Engineer: The target is an Imm33 domain-containing immunity protein from uncultured Capnocytophaga sp., with this sequence: MTNSICEAFHSAYVPIEENAPVICIGSLSEAPIYGSKITDWDENGEEFSIWYLTFGEEVAEETPEEVLTVTELLQQRPILSDFLHLEADFCFIIEADGSYDVFKDS

The starting design is a 73-residue helical minibinder: SRAERIRALRRRARRVFGGIVEEFLRGGEYEEALREARRAMDRFLRENPDLYQVVKQNYHYHVAMARRAARRR

In silico complex, binder last:
């Protein structure tokens, strides 16, 4: 399975569960939206990846992380549905006007 | 607590990475800023191996914001 973002930026299409957690920082209504898919390892040494999303131009130091499910997130920001299927180590920026950039960082 | 450690790490990371980005925006060279940011990230990872995902997130975020600012000029 593929989508236009994964095809355009040469990413494998990664299915994502509706209840998968997403780490969100800032107010979901803000722009730009920065996303980074970060690889981590659990206590058993098993690899997993999780999206970190930052909303807004500037995020105050005291802004808490909030965990939302993919379903909750997409209800508020449906534009993200095209980006969350990117594989690990991809990042994206979505501007208020809907323009975007996608890149892979090491 | 873990939350308190993360907040403290974010505060310090914002000072360090933000300072590097500000110097670039004031007329510094982009490639030098990236090298400094990478060196700072490596230092943070050595100091906080159990919070490497938070360190990486802050590094990538600030570099991404610098990249965005550079393209908008």
């Amino acid at each position: 399975m593929t989508n236009s973002i994964c095809e355009a930026f040469h990413s494998a299409y990664v299915p994502i569960e509706e209840n998968a957690p997403v780490i969100c920082i800032g107010s979901l209504s803000e722009a730009p939206i920065y996303g980074s898919k970060i690889t981590d390892w659990d206590e058993n040494g098993e690899e997993f990846s999780i999206w970190y999303l930052t909303f807004g131009e500037e995020v105050a130091e005291e802004t808490p992380e909030e965990v939302l499910t993919v379903t909750e997130l997409l209800q508020q920001r449906p534009i993200l549905s095209d980006f969350l299927h990117l594989e690990a180590d991809f990042c994206f920026i979505i501007e208020a006007d809907g323009s975007y950039d996608v890149f892979k960082d090491s | 607590s873990r939350a308190e450690r993360i907040r403290a790490l974010r505060r310090r990371a914002r000072r360090v990475f933000g300072g590097i980005v500000e110097e670039f925006l004031r007329g510094g060279e982009y490639e030098e800023a990236l090298r400094e940011a990478r060196r700072a990230m490596d230092r943070f990872l050595r100091e906080n191996p159990d919070l490497y995902q938070v360190v990486k997130q802050n590094y990538h975020y600030h570099v991404a914001m610098a990249r965005r600012a550079a393209r908008r000029r």

How does it sit?

Analyst: Binder helix 3 lies across the target's strands, with A64 against target Y34, I93 and F103, and R67, R68, R71 and R72 pairing with nearby acids. From helix 1, R10, R11 and R14 reach the target loop carrying V59, E61 and E65. All structures and mutation effects here are inferred by computation, not measured.

Engineer: What happens with R10→K, R38→K, Q53→N and R68→I?

Analyst: The design ranks worse and cannot be placed reliably. In helix 3, isoleucine cannot reproduce R68's salt bridges to target E57 and E95. The other mutations shorten side chains near target E65, S106 and D40, so the cause is unresolved.

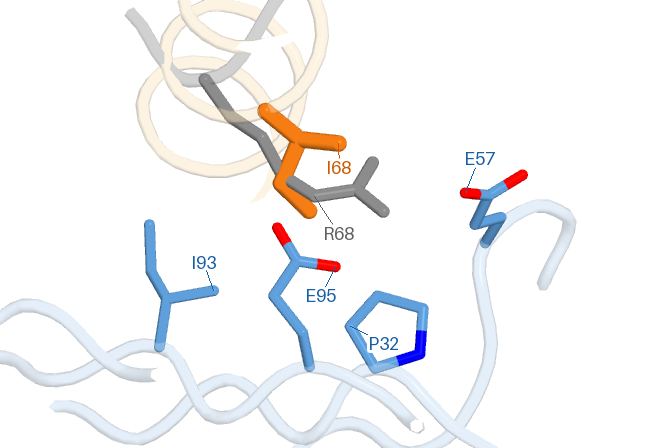
R68→I beside target P32, E57, I93 and E95, with the old side chain gray, the new one orange and target residues blue. In every panel, a dashed line is a polar contact in that particular model; the text follows the consensus of the predictions, so the two can differ.

Engineer: And R11→Y with R14→N, in helix 1?

Analyst: Predicted affinity is about unchanged. Y11 still touches target E61 without the salt bridge, while N14 trades a hydrogen bond to target V59's backbone for one to E61. Neither positive charge appears essential, and the starting design stays.

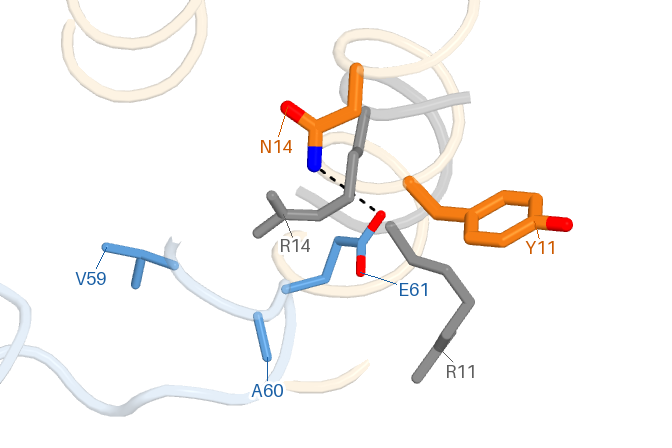
R11→Y and R14→N near target V59, A60 and E61.

Engineer: What about R10→L, R14→F, Y52→D and Q57→L?

Analyst: This design is predicted to bind more weakly, and its position is uncertain. The new side chains cannot make the old polar links to target E65, V59 and T54, and binder Y52 loses the ring that met target W41. No single mutation can be blamed.

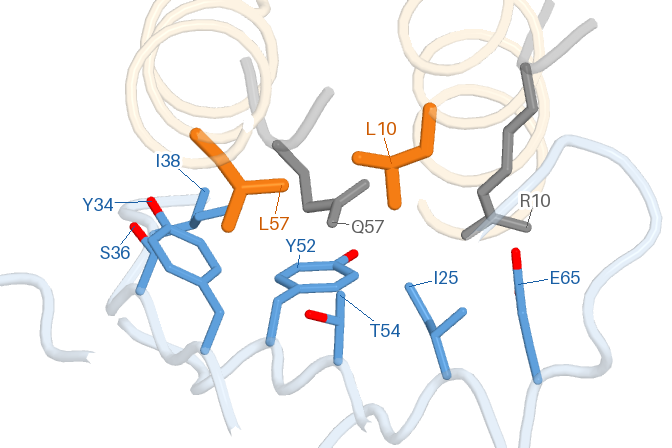
Q57→L and R10→L with target I38, Y52, T54 and E65.

Engineer: R10→Y alone?

Analyst: Predicted affinity decreases, with no dependable placement. R10 formed a salt bridge with target E65, so arginine's reach and charge together may help seat helix 1 in the starting design.

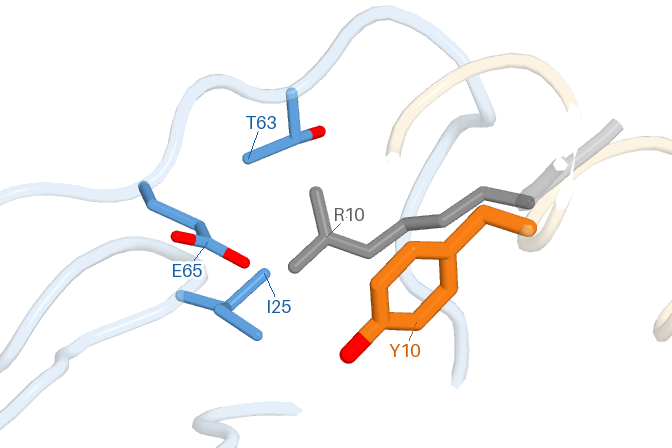
R10→Y, overlaid on the earlier pose, near target I25, T63 and E65.

Engineer: How do Y52→Q, H60→L, Y61→I and R68→V fare in helix 3?

Analyst: They are computed to be unfavorable, leaving the binding mode unclear. The old side chains met target W41, D105, Y34 and E95, respectively. Removing several rings and a charge may cost too much along the main binding helix.

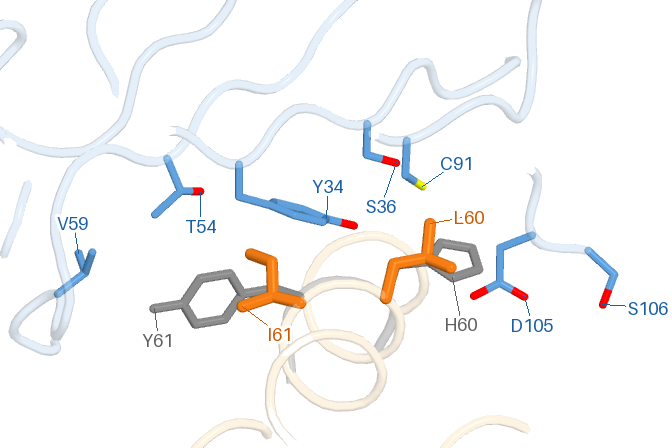
Y61→I and H60→L, overlaid on the earlier pose, near target Y34, T54 and D105.

Engineer: And I6→L, Q57→D, Y61→F and R67→S?

Analyst: The design ranks worse, without a trustworthy pose. I6 had no stable target contact, but Q57 hydrogen-bonded to target T54, Y61 to E57's backbone, and R67 paired with D101. Adding an acid while removing a base may suit this acidic surface poorly.

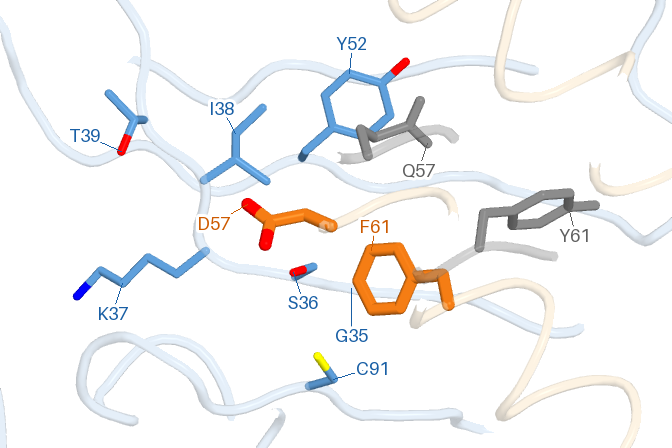
Y61→F and Q57→D with target S36, I38 and Y52.

Engineer: What does binder Y52→F do?

Analyst: It leaves predicted affinity about level. Either ring rests against target W41, suggesting the hydroxyl adds little. The starting design remains the best design so far.

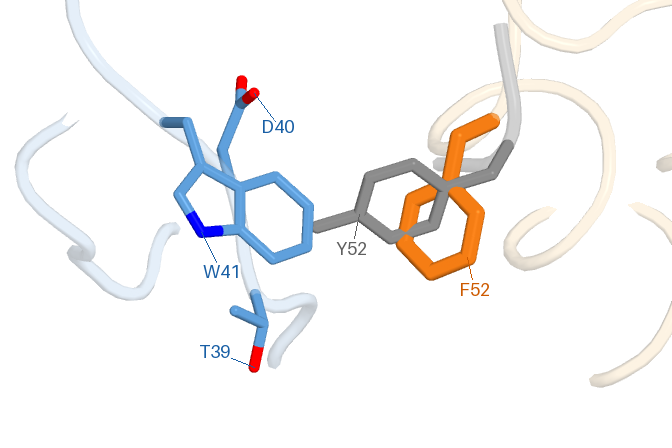
Binder Y52→F beside target T39, D40 and W41.

Engineer: And A64→M, in the middle of helix 3?

Analyst: The design is predicted to bind more tightly. Alanine touched target Y34, I93 and F103; methionine keeps the first two and reaches C91, F92, D101 and V102, while binder V63 meets F103. A long, flexible side chain probably fills this largely hydrophobic patch better. This becomes the best design so far.

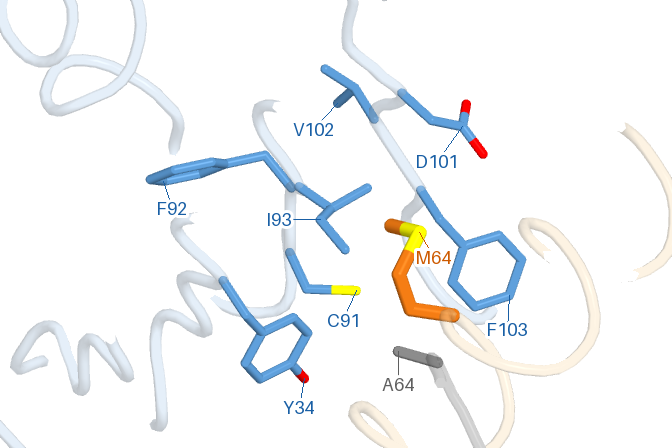
A64→M among target Y34, C91, I93 and F103.

Engineer: Building on that, Y59→D in helix 3?

Analyst: Predicted affinity decreases. Y59 lay against target D105 and hydrogen-bonded to it. Aspartate makes no lasting contact and may be repelled by that acid, so Y59 stays.

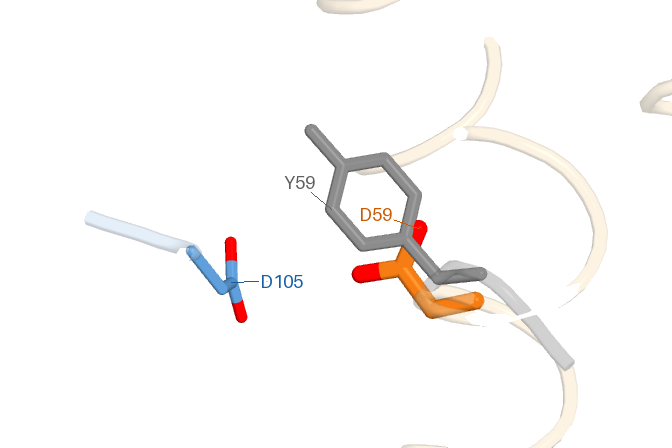
Y59→D near target D105.

Engineer: What about M64→F?

Analyst: It ranks worse than methionine. The ring touches target Y34, I93 and F103 but loses C91, F92, D101 and V102. The binder shifts, and its R38 loses a salt bridge to target D105. Shape seems to matter as well as hydrophobicity, and M64 stays.

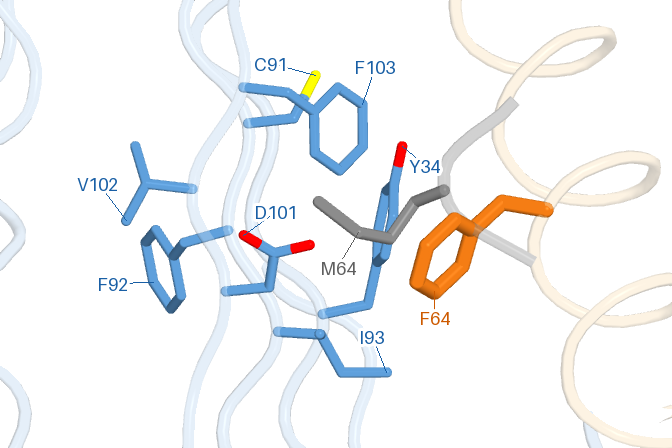
M64→F among target Y34, C91, I93 and F103.

Engineer: And H60→R with R67→H, both in helix 3?

Analyst: Predicted affinity increases greatly, and both carry forward. R60 keeps histidine's hydrogen bond to target S36, adds salt bridges to D89 and D105, and bonds to the backbone of K37 and D105. H67 replaces a salt bridge to target D101 with a hydrogen bond and touches I93 and F103. Arginine looks well matched to those acids, but the credit belongs to the pair.

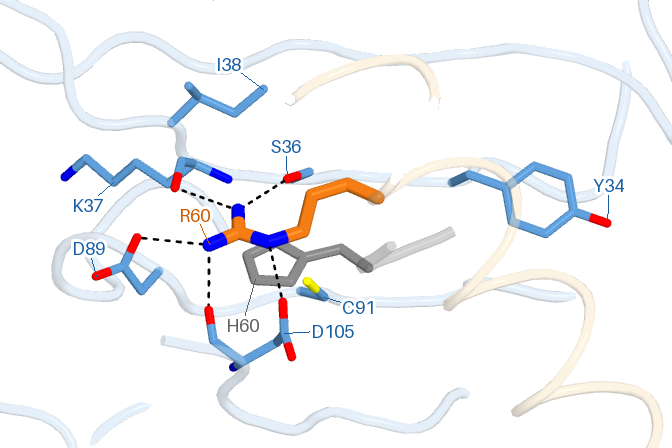
H60→R with target S36, K37, D89 and D105.

Engineer: What follows from R14→Y, Y30→F, D42→E and N58→L?

Analyst: The design ranks better and becomes the best design so far. Y14 keeps the hydrogen bond to target V59's backbone and lies against A60 as well as E61. Binder Y61 gains contact with V59, though H67 loses I93 and D101. The other mutations, in helices 2 and 3, make no persistent target contact. Better loop packing is plausible, but Y14's contribution is not isolated.

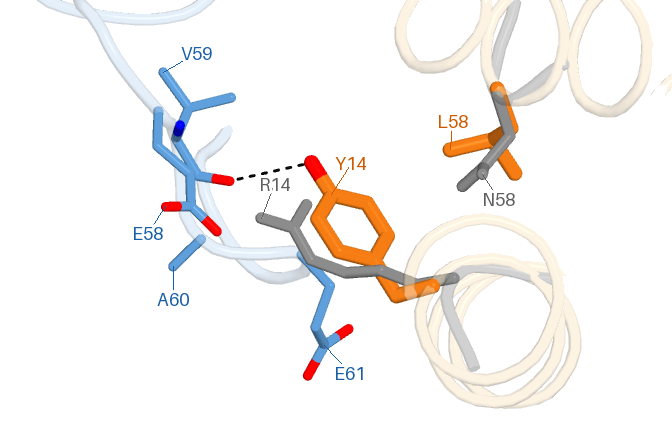
R14→Y and N58→L near target E58, V59, A60 and E61.

Engineer: And Q57→L with H67→V?

Analyst: The ranking hardly moves, so neither is kept. Leucine meets target I38 and Y52 as glutamine did, and valine retains F103 while adding I93. Nonpolar side chains appear acceptable at both spots.

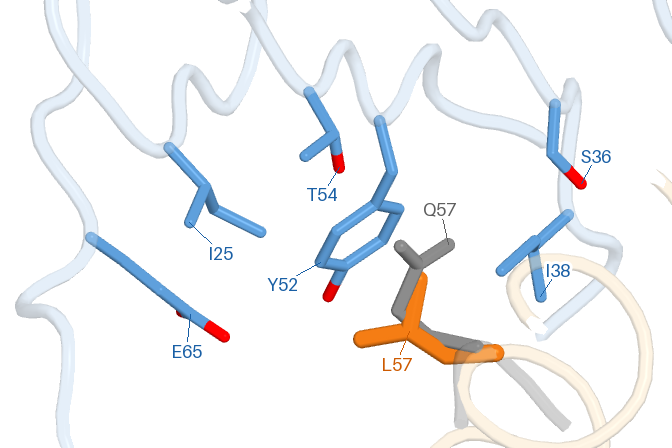
Q57→L near target I38, Y52 and T54.

Engineer: How about Y14→R, Y52→R, M64→A and H67→R?

Analyst: This design is predicted to bind much more weakly. R14 and R52 form salt bridges with target E61 and D40, but A64 retains only Y34 and F103, and R67 has no stable partner. Given the earlier comparison of alanine with methionine, lost central packing probably contributes.

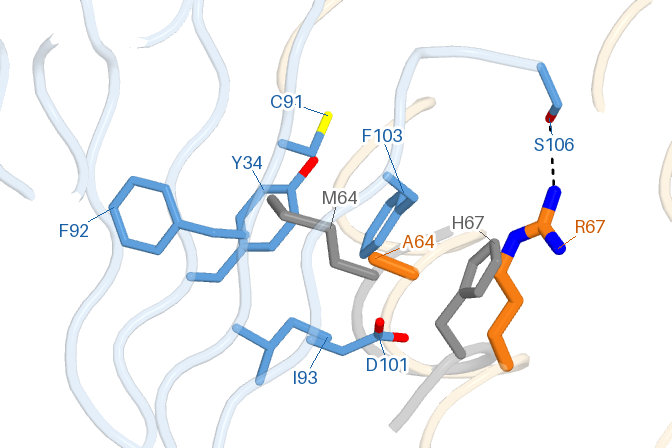
M64→A and H67→R with target Y34, I93, D101 and F103.

Engineer: Y14→D by itself?

Analyst: It is computed to be unfavorable. Tyrosine's contacts with target V59, A60 and E61 disappear, as does binder Y61's contact with V59. A short acid probably fits poorly beside E61, so Y14 stays.

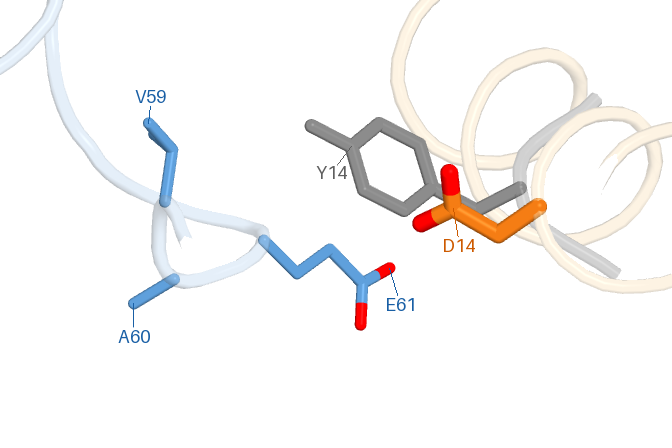
Y14→D near target V59, A60 and E61.

Engineer: And M64→H, M65→Y, H67→I and R68→M?

Analyst: The design ranks far worse, with no reliable placement, and is dropped. All these helix 3 residues touched the target around Y34, I93 or F103. Putting polar histidine in the hydrophobic patch and removing R68's charge beside target E57 and E95 are both possible causes.

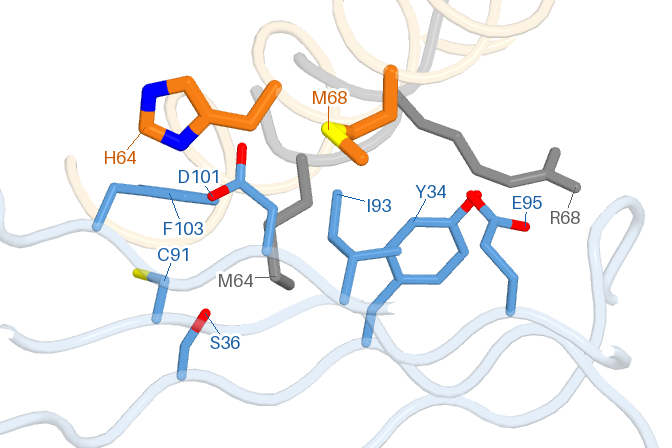
M64→H and R68→M with target Y34, I93, E95 and F103.

Engineer: What does R60→L do?

Analyst: Predicted affinity is essentially unchanged, and R60 stays. Leucine gives up the salt bridges and hydrogen bonds but rests against target S36, I38, C91 and D105. Packing may compensate, so charge here is less important than arginine's contacts suggest.

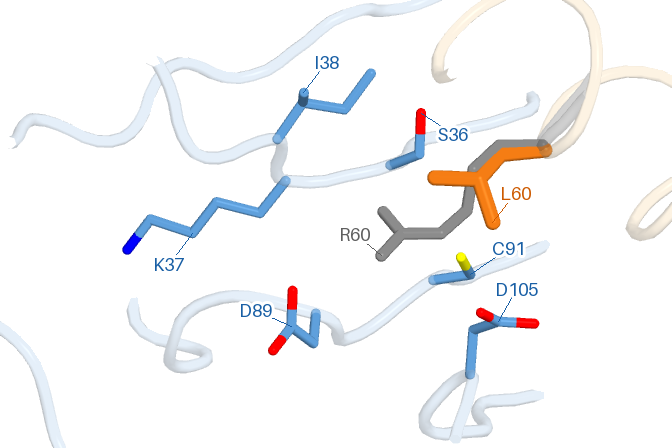
R60→L among target S36, I38, D89, C91 and D105.

Engineer: And Q57→S with H67→G?

Analyst: Predicted affinity decreases sharply. Serine keeps target Y52 but loses I38, and glycine loses F103. Binder R38 and Y59 also lose their polar links to target D105. Both positions may need more bulk, and glycine can destabilize a helix, though these effects cannot be separated.

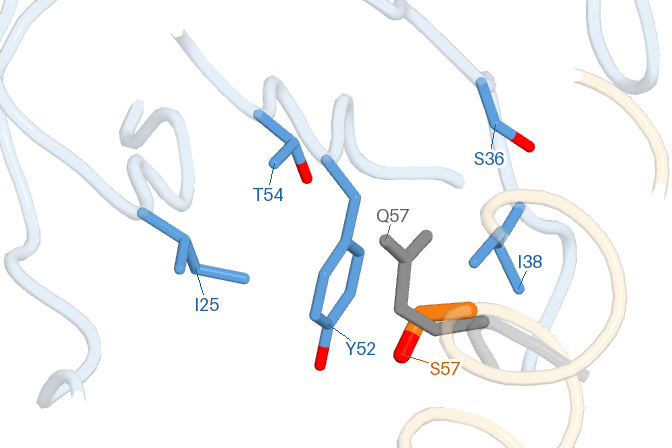
Q57→S near target I38, Y52 and T54.

Engineer: Which design ranks best overall?

Analyst: The one combining R14→Y, Y30→F, D42→E, N58→L, H60→R, A64→M and R67→H. It ranks far better than the start, with a confidently predicted interface: SRAERIRALRRRAYRVFGGIVEEFLRGGEFEEALREARRAMERFLRENPDLYQVVKQLYRYHVMMAHRAARRR

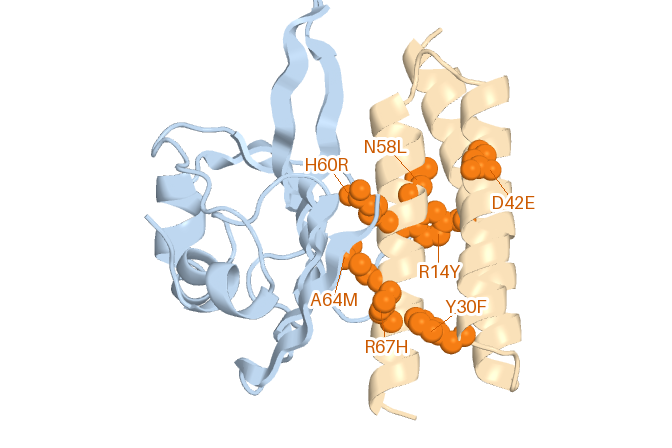
The final complex, with the target pale blue, the binder pale orange and side chains that differ from the start as orange spheres.

Engineer: What does this target want from a binder?

Analyst: The predictions favor helix 3 across the strands, with flexible, hydrophobic methionine at 64 against target Y34, C91, I93 and F103. Position 60 accepts arginine or leucine. At 57 and 67, glutamine with histidine or leucine with valine covers target I38 and F103, and either tyrosine or phenylalanine at 52 suits target W41. Binder Y14 suits the target loop, and Y59 suits target D105. Binder R10, Y61 and R68 are sensible to retain, although the latter two changed only in groups.

The predictions disfavor aspartate at 14 or 59, alanine or phenylalanine at 64, tyrosine at 10 in the starting design, and shrinking 57 and 67 together. Even on this acidic target, new salt bridges do not appear to make up for lost packing.